Our target is a cupin domain-containing protein from Actinomycetota: MSPVVPIAARRRHETPAGVMTTLASPTLGATTRLSLWEVAMAAGASGPLHTIDSEQIWTLFEGEIAITVGERREVLRPGDTLAVAGGVGRQVQATTDARLLVCGNGDAVASVPGQPTPLGTPPWIA

Our starting binder is a nanobody, numbered straight along its sequence: QVQLQESGGGLVQAGGSLKLSCTASGLVSELAAMGWFRQIARKKREFVASINLANGRTNYLDSVKGRFIISRDDAKNTLYLQMNSLKPEDTAVYYCAAALFADARLSENQVLYWGQGTQVTVSS

The two are predicted to dock like this:
Amino acid sequence: MSPVVPIAARRRHETPAGVMTTLASPTLGATTRLSLWEVAMAAGASGPLHTIDSEQIWTLFEGEIAITVGERREVLRPGDTLAVAGGVGRQVQATTDARLLVCGNGDAVASVPGQPTPLGTPPWIA
Amino acid sequence: QVQLQESGGGLVQAGGSLKLSCTASGLVSELAAMGWFRQIARKKREFVASINLANGRTNYLDSVKGRFIISRDDAKNTLYLQMNSLKPEDTAVYYCAAALFADARLSENQVLYWGQGTQVTVSS
């Protein structure tokens, strides 16, 4: 099997908050620990408040987003990179049409504050 | 928080039809998918049907495909399950389900919000 994941093999998941496109993960390109995916958001879109149990790196390529991390609000512009610690609540809002890359653990588990049961690994991460 | 309330269950003879409704309230704009699960007595809850709220794509359990139709009314925040050609094997408690990050193929561990359930009983 070729180790290259070509652009045509990317796996796409649509939600009202955005389109997630997996570039590599344990189930796409057979990584052992890491996943890499792209997030595309339309202007005005907002994701849900949630936590991830491991660290993620967020890099914005196009547009502008605001991400609330814990009690801080961070604005990312093209070229900006943010590390988000595991276990910290986060919520993303797109000010403009935006495109970003996210890297994190392929077995990451998402949770919602106030819910006792974790949701498992988001399908674009797995 | 999202609250889900099912209605439309009941007793029906084999070959008959029922339409289930599920009204969603609260922070419904955060939902990515909704669907229906059912619990047959003494069995684990099983997936029945789902719809992706971004693009309308649907998925169905093979045994209900062609008989059940999932749909929604965005203006009323209401999900429907039209159940036709009902069989005694369809007897179950039907649950409305909603998830924050799932595609149209909704697995039980992705469900964040469950309704209380509505009983469907199909007599032979």

Let's get our bearings on the site. On one side, the target offers a strand carrying H13, E14 and T15, followed by P16. On the other is a largely nonpolar patch of loops, including P48, V112, L119, P122 and W124. The nanobody meets the strand with CDR1, CDR2 and D103 of CDR3, while F101, also in CDR3, lies against the target's A110, L119, P122 and W124.

Every structure and outcome I describe is a computed prediction, untested at the bench. All mutations are in the binder, and each variant is built on, and compared with, the best design so far, which I call the parent.

## A32S

We begin in CDR1, where A32 rests against the target's T15, and change it to serine. The A32S mutation is predicted to boost affinity for the target. Serine keeps the T15 contact, and the binder's F101 now also reaches the target's P48 and H50. Perhaps this small, polar side chain lets the neighboring loops settle more snugly. This variant becomes the parent.

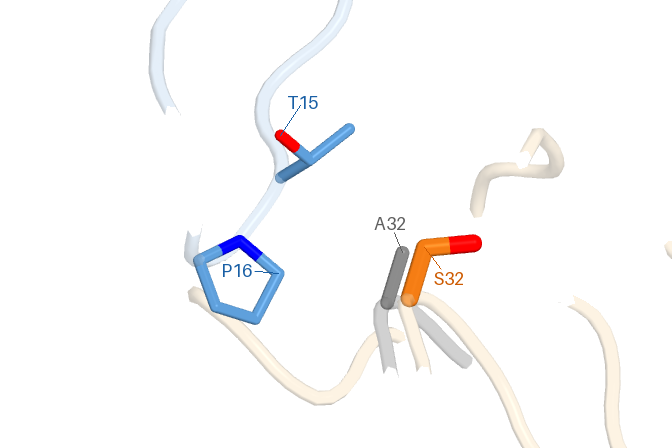
A32S beside the target's T15 and P16, with the old side chain in gray, the new one in orange and target residues in blue. The close-ups each come from a single predicted structure, whose polar contacts are dashed; the text goes by what most predictions agree on, which may be fewer bonds.

## L100Y

Next, L100 in CDR3, which packs against the target's P48, becomes tyrosine. According to the structural model, L100Y decreases binding to the target. The tyrosine still touches P48 and adds the target's V112, so notice that extra contact need not mean a better fit. The ring may be too bulky for this spot. We keep the leucine.

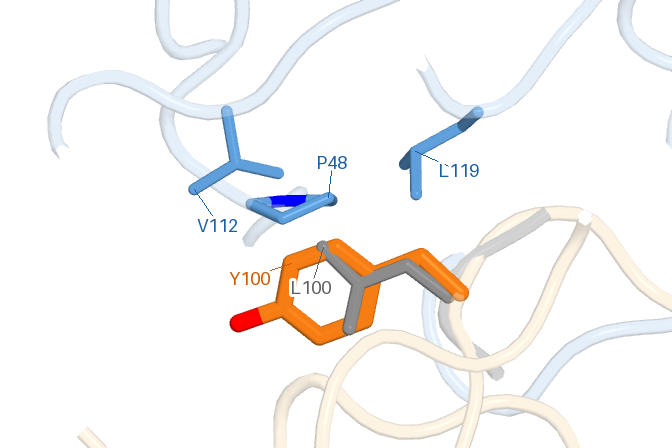
L100Y with the target's P48, V112 and L119.

## A54M

In CDR2, A54 lies along the target's E14, T15 and P16, and we try methionine. Per the model, A54M probably leaves recognition of the target intact. Methionine touches the same residues, but the binder's S32 loses T15, and its N55 loses a hydrogen bond to E14. Whatever the longer side chain offers may be offset by disturbing its neighbors. The parent stays.

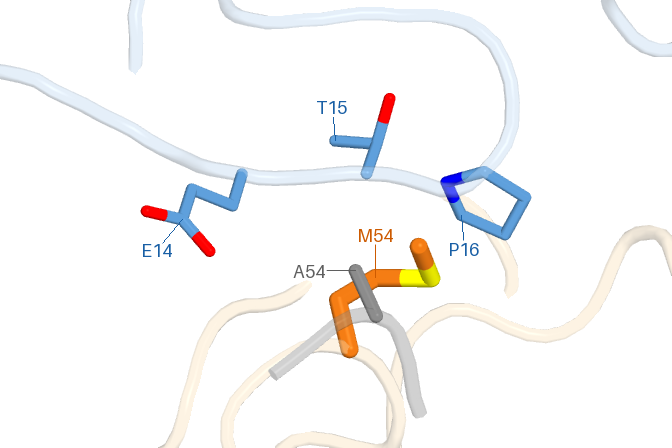
A54M with the target's E14, T15 and P16.

## E30V/L31T/N52K

Now we make three mutations together. In CDR1, E30 leans on the target's P48 and L31 grazes P16, while N52 in CDR2 hydrogen-bonds to the backbone of E14. E30V/L31T/N52K is predicted to compromise affinity severely. No reliable bound arrangement emerges, so we have no new contacts to read. A long lysine could struggle to replace asparagine's backbone bond, but this variant cannot single out a cause. We set it aside.

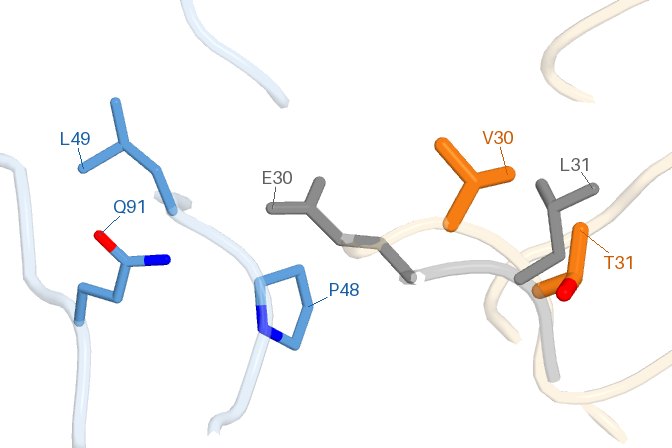
E30V and L31T, with the variant laid onto the parent's pose, shown with the target's P48, L49 and Q91.

## S32L/D103H/L112T

Here S32 starts against the target's T15, D103 against H13, and the binder's L112, in CDR3, against the target's V112, Q115 and L119. According to the structural model, S32L/D103H/L112T sharply decreases binding. The nanobody can no longer be placed with confidence. Putting larger side chains at both contacts with the strand might crowd it, though the threonine could contribute too. None of these mutations goes forward.

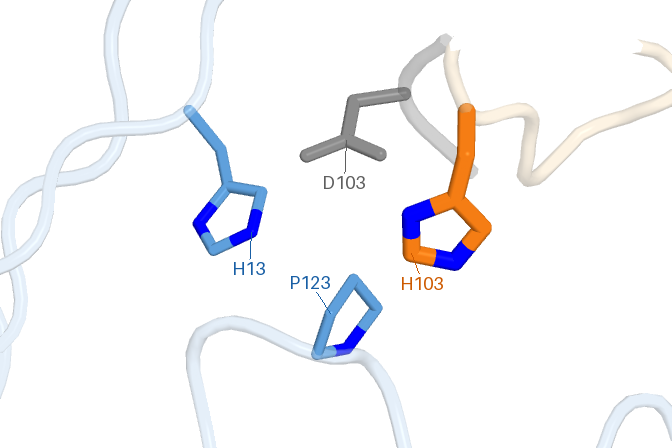
D103H with the target's H13 and P123.

## N109K

N109, in CDR3, only brushes the target's P118 and L119, and we replace it with lysine. Per the model, N109K probably has little effect on recognition. Lysine makes the same glancing contacts, which suggests an exposed position where the added charge finds no partner. We stay with the parent.

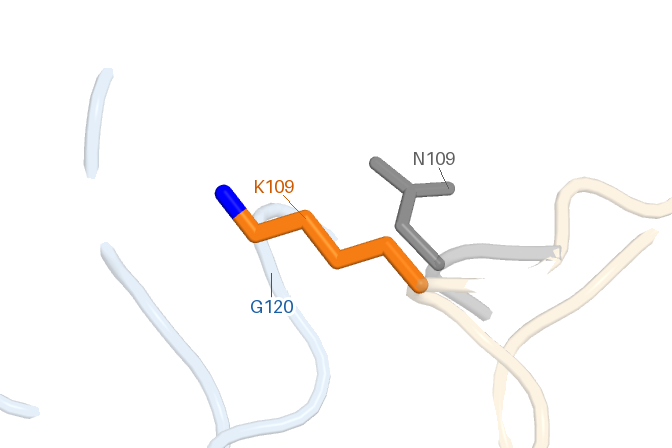
N109K near the target's G120.

## L112A

We return to the binder's L112, which spans the target's V112, Q115 and L119, and trim it to alanine. The L112A mutation boosts predicted affinity for the target. Alanine retains only the L119 contact. Lost contacts hardly explain a gain, but one reading is that leucine was slightly in the way, and a methyl group lets CDR3 sit more comfortably. This is our new parent.

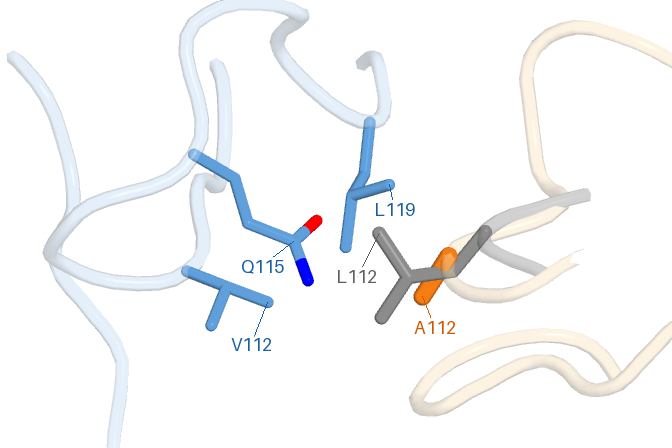
L112A with the target's V112, Q115 and L119.

## D103W

D103 in CDR3 sits against the target's H13, and this time tryptophan takes its place. According to the structural model, D103W greatly decreases binding, leaving no dependable pose. Here a single mutation is responsible. A short carboxylate is a natural partner for histidine, and a large ring probably both removes that pairing and demands too much room. That would also fit the earlier variant containing D103H. Aspartate stays.

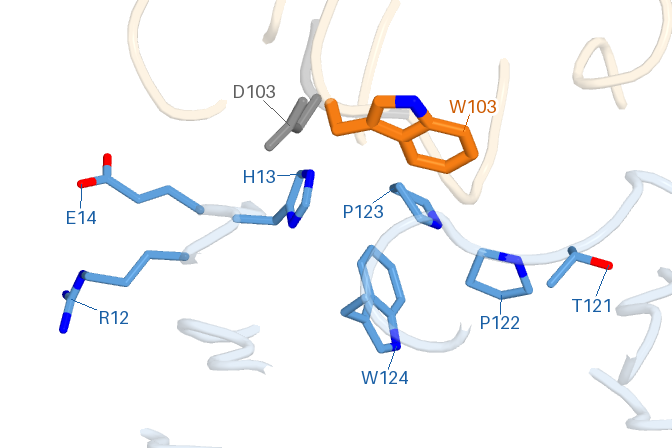
D103W with the target's R12, H13, E14, T121, P122, P123 and W124.

## N52D

Now we take N52, with its hydrogen bond to the target's E14 backbone, and swap the amide for an acid. Per the model, N52D probably impairs recognition severely. Aspartate loses the bond and hardly meets E14. The binder's S32 and D103 also let go of T15 and H13, although its Y113 picks up the target's Q115.

Why would so similar a shape matter this much? Asparagine can donate a hydrogen bond, whereas charged aspartate cannot, and it brings a negative charge close to a glutamate. Together these likely loosen the hold on the whole strand. We keep asparagine.

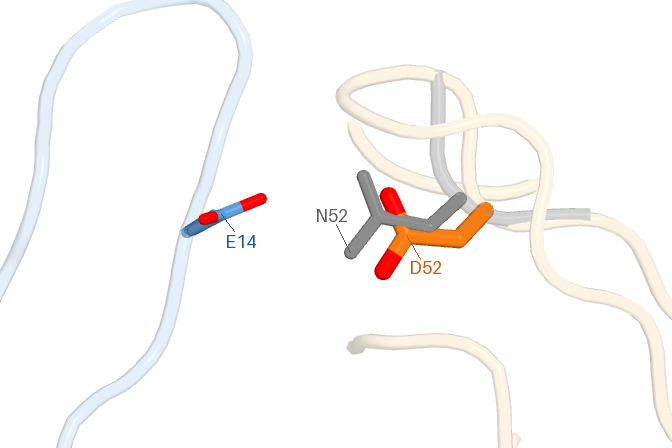
N52D with the target's E14.

## R57K/L100V/A104G

Of the next three positions, only L100 has a steady contact, with the target's P48; R57 in CDR2 and A104 in CDR3 have none. The R57K/L100V/A104G combination is predicted to boost affinity. Valine touches both P48 and the target's V112, while the lysine and glycine still make no lasting contact. Elsewhere in the binder, F101 gains the target's V112, D103 hydrogen-bonds to H13, and Y113 packs against Q115.

Tyrosine at 100 also reached V112, so compactness may matter more than that contact. But glycine could be relaxing the loop, and we cannot credit any one mutation. All three pass into the new parent.

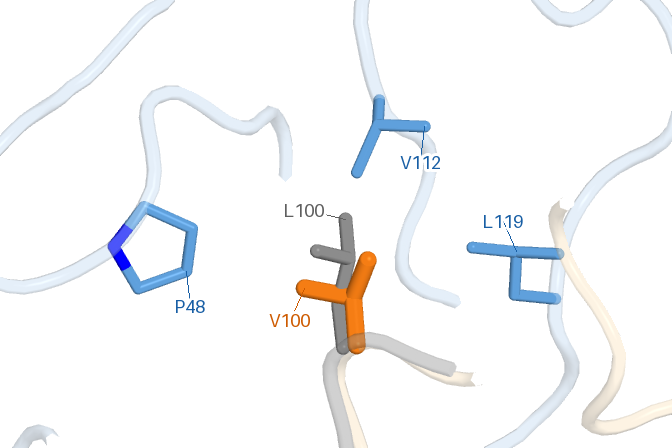
L100V with the target's P48, V112 and L119.

## N55Q/A102L/Y113L

In this parent, N55 in CDR2 hydrogen-bonds to the target's E14. In CDR3, A102 skims T15 and P123, and Y113 rests on Q115. According to the structural model, N55Q/A102L/Y113L drastically decreases binding, and no convincing complex forms. Glutamine may overshoot the hydrogen bond, leucine may crowd position 102, or the tyrosine ring may be missed. We cannot separate these possibilities, and the parent stands.

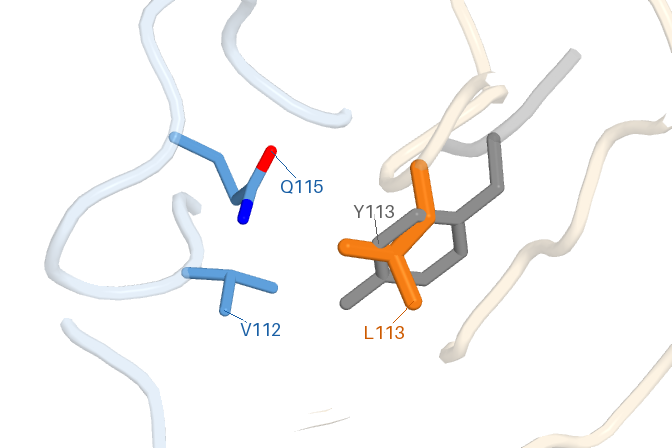
Y113L with the target's V112 and Q115.

## S32I/N55V/A112P

This variant changes S32, which touches the target's T15, N55, which bonds to E14, and A112, which touches L119. Per the model, S32I/N55V/A112P probably impairs recognition profoundly. The binder's position on the target becomes uncertain. Isoleucine adds bulk, valine's side chain cannot hydrogen-bond, and proline constrains the backbone, so any of them might be responsible. We carry none forward.

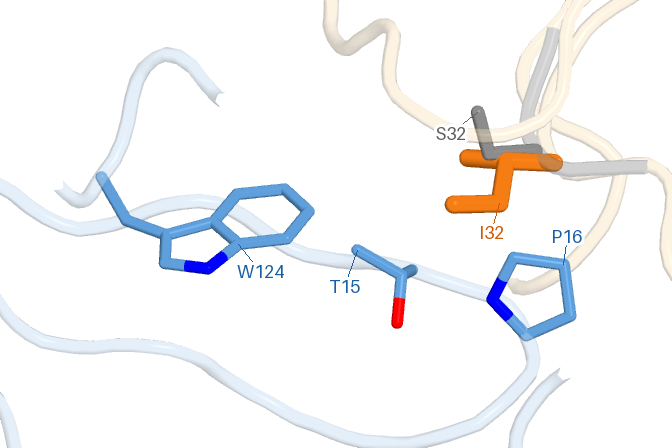
S32I with the target's T15, P16 and W124.

## S32N

Now we change S32 alone, from serine against the target's T15 to asparagine. The S32N mutation is predicted to compromise affinity heavily. Asparagine still touches T15, so the contacts do not explain the drop. Size is my best guess: alanine and serine are accommodated, while asparagine, and the combinations containing leucine or isoleucine, all fare badly. Serine remains.

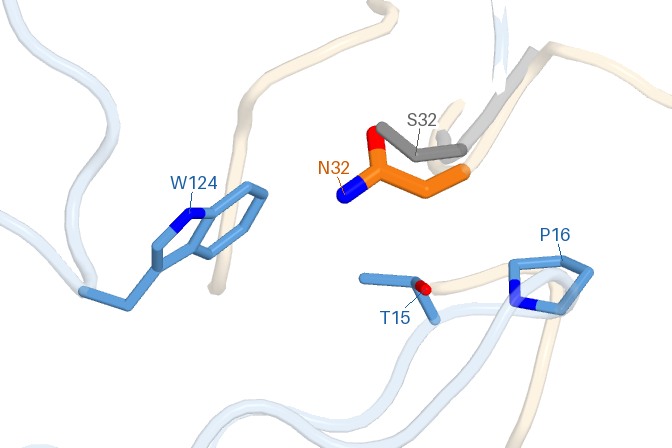
S32N with the target's T15, P16 and W124.

## N109T

Back in CDR3, N109 lightly touches the target's P118, L119 and G120, and we try threonine. According to the structural model, N109T leaves binding essentially unaffected. Threonine does pack against L119, but a small contact at the rim apparently adds little. The parent is unchanged.

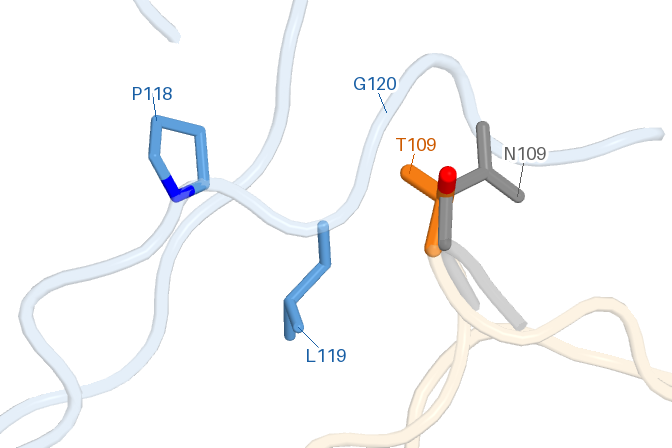
N109T with the target's P118, L119 and G120.

## N109G

What if N109, with those same light contacts, loses its side chain altogether? Per the model, N109G probably leaves recognition intact. Glycine still just brushes the target's P118 and L119. With asparagine, lysine, threonine and glycine behaving alike, this side chain seems to contribute little. We retain asparagine.

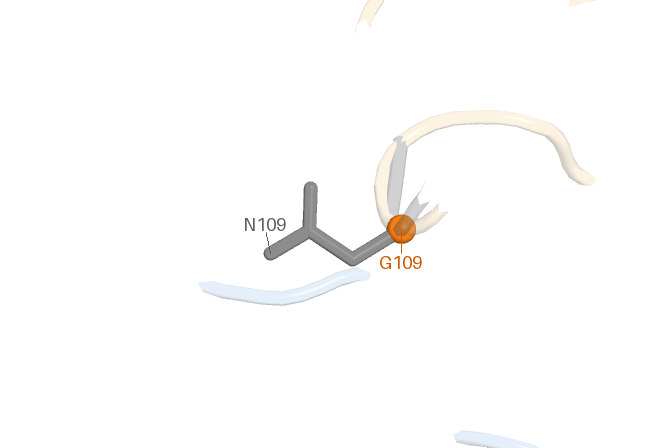
N109G, with no target residue close enough to be drawn.

## E30V

E30 in CDR1 leans on the target's P48, and here it becomes valine with no other mutation. The E30V mutation is predicted to spare affinity. Valine keeps the P48 contact, which suggests that the carbon atoms matter here and the charge does not. It also points toward L31T or N52K in the earlier triple variant, though that had a different parent. We keep glutamate.

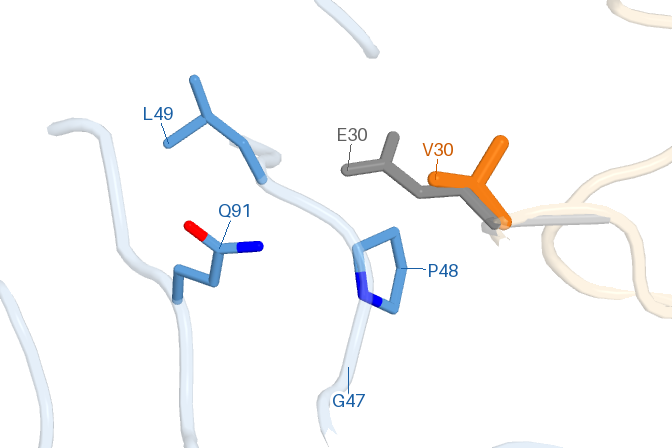
E30V with the target's G47, P48, L49 and Q91.

## What this target wants

Our best design carries A32S/R57K/L100V/A104G/L112A: QVQLQESGGGLVQAGGSLKLSCTASGLVSELSAMGWFRQIARKKREFVASINLANGKTNYLDSVKGRFIISRDDAKNTLYLQMNSLKPEDTAVYYCAAAVFADGRLSENQVAYWGQGTQVTVSS

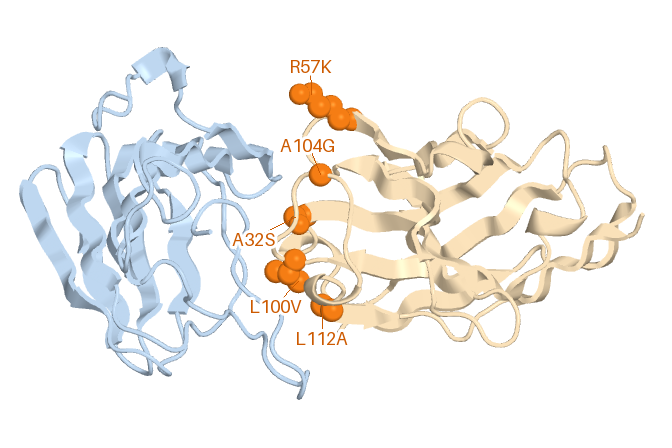
The final complex, with the target in pale blue, the binder in pale orange and the side chains that differ from the start as orange spheres.

This design has a confidently modelled interface and is predicted to bind far better than the starting nanobody.

Along the target's strand, the predictions favor short side chains with well-matched polar groups. They favor asparagine at binder position 52 for the backbone of E14, aspartate at 103 for H13, and serine at 32 against T15. N55 also hydrogen-bonds to E14 and looks worth keeping, although it is never changed alone.

On the loop patch, they favor a central aromatic residue with compact neighbors. The binder's F101, which is never mutated, touches the target's P48, H50, A110, V112, L119, P122 and W124. Around it, the best design has valine at 100, adopted as part of a combination, alanine at 112, and Y113 resting on the target's Q115. Binder positions 30, 54 and 109 accept the replacements tried, without a predicted gain.

The things to avoid, in these predictions, are anything larger than serine at 32, a bulky ring at 100 or 103, and a negative charge at 52. Above all, they favor preserving the hydrogen bonds to the strand and leaving CDR3 room to settle, even when that means a smaller side chain.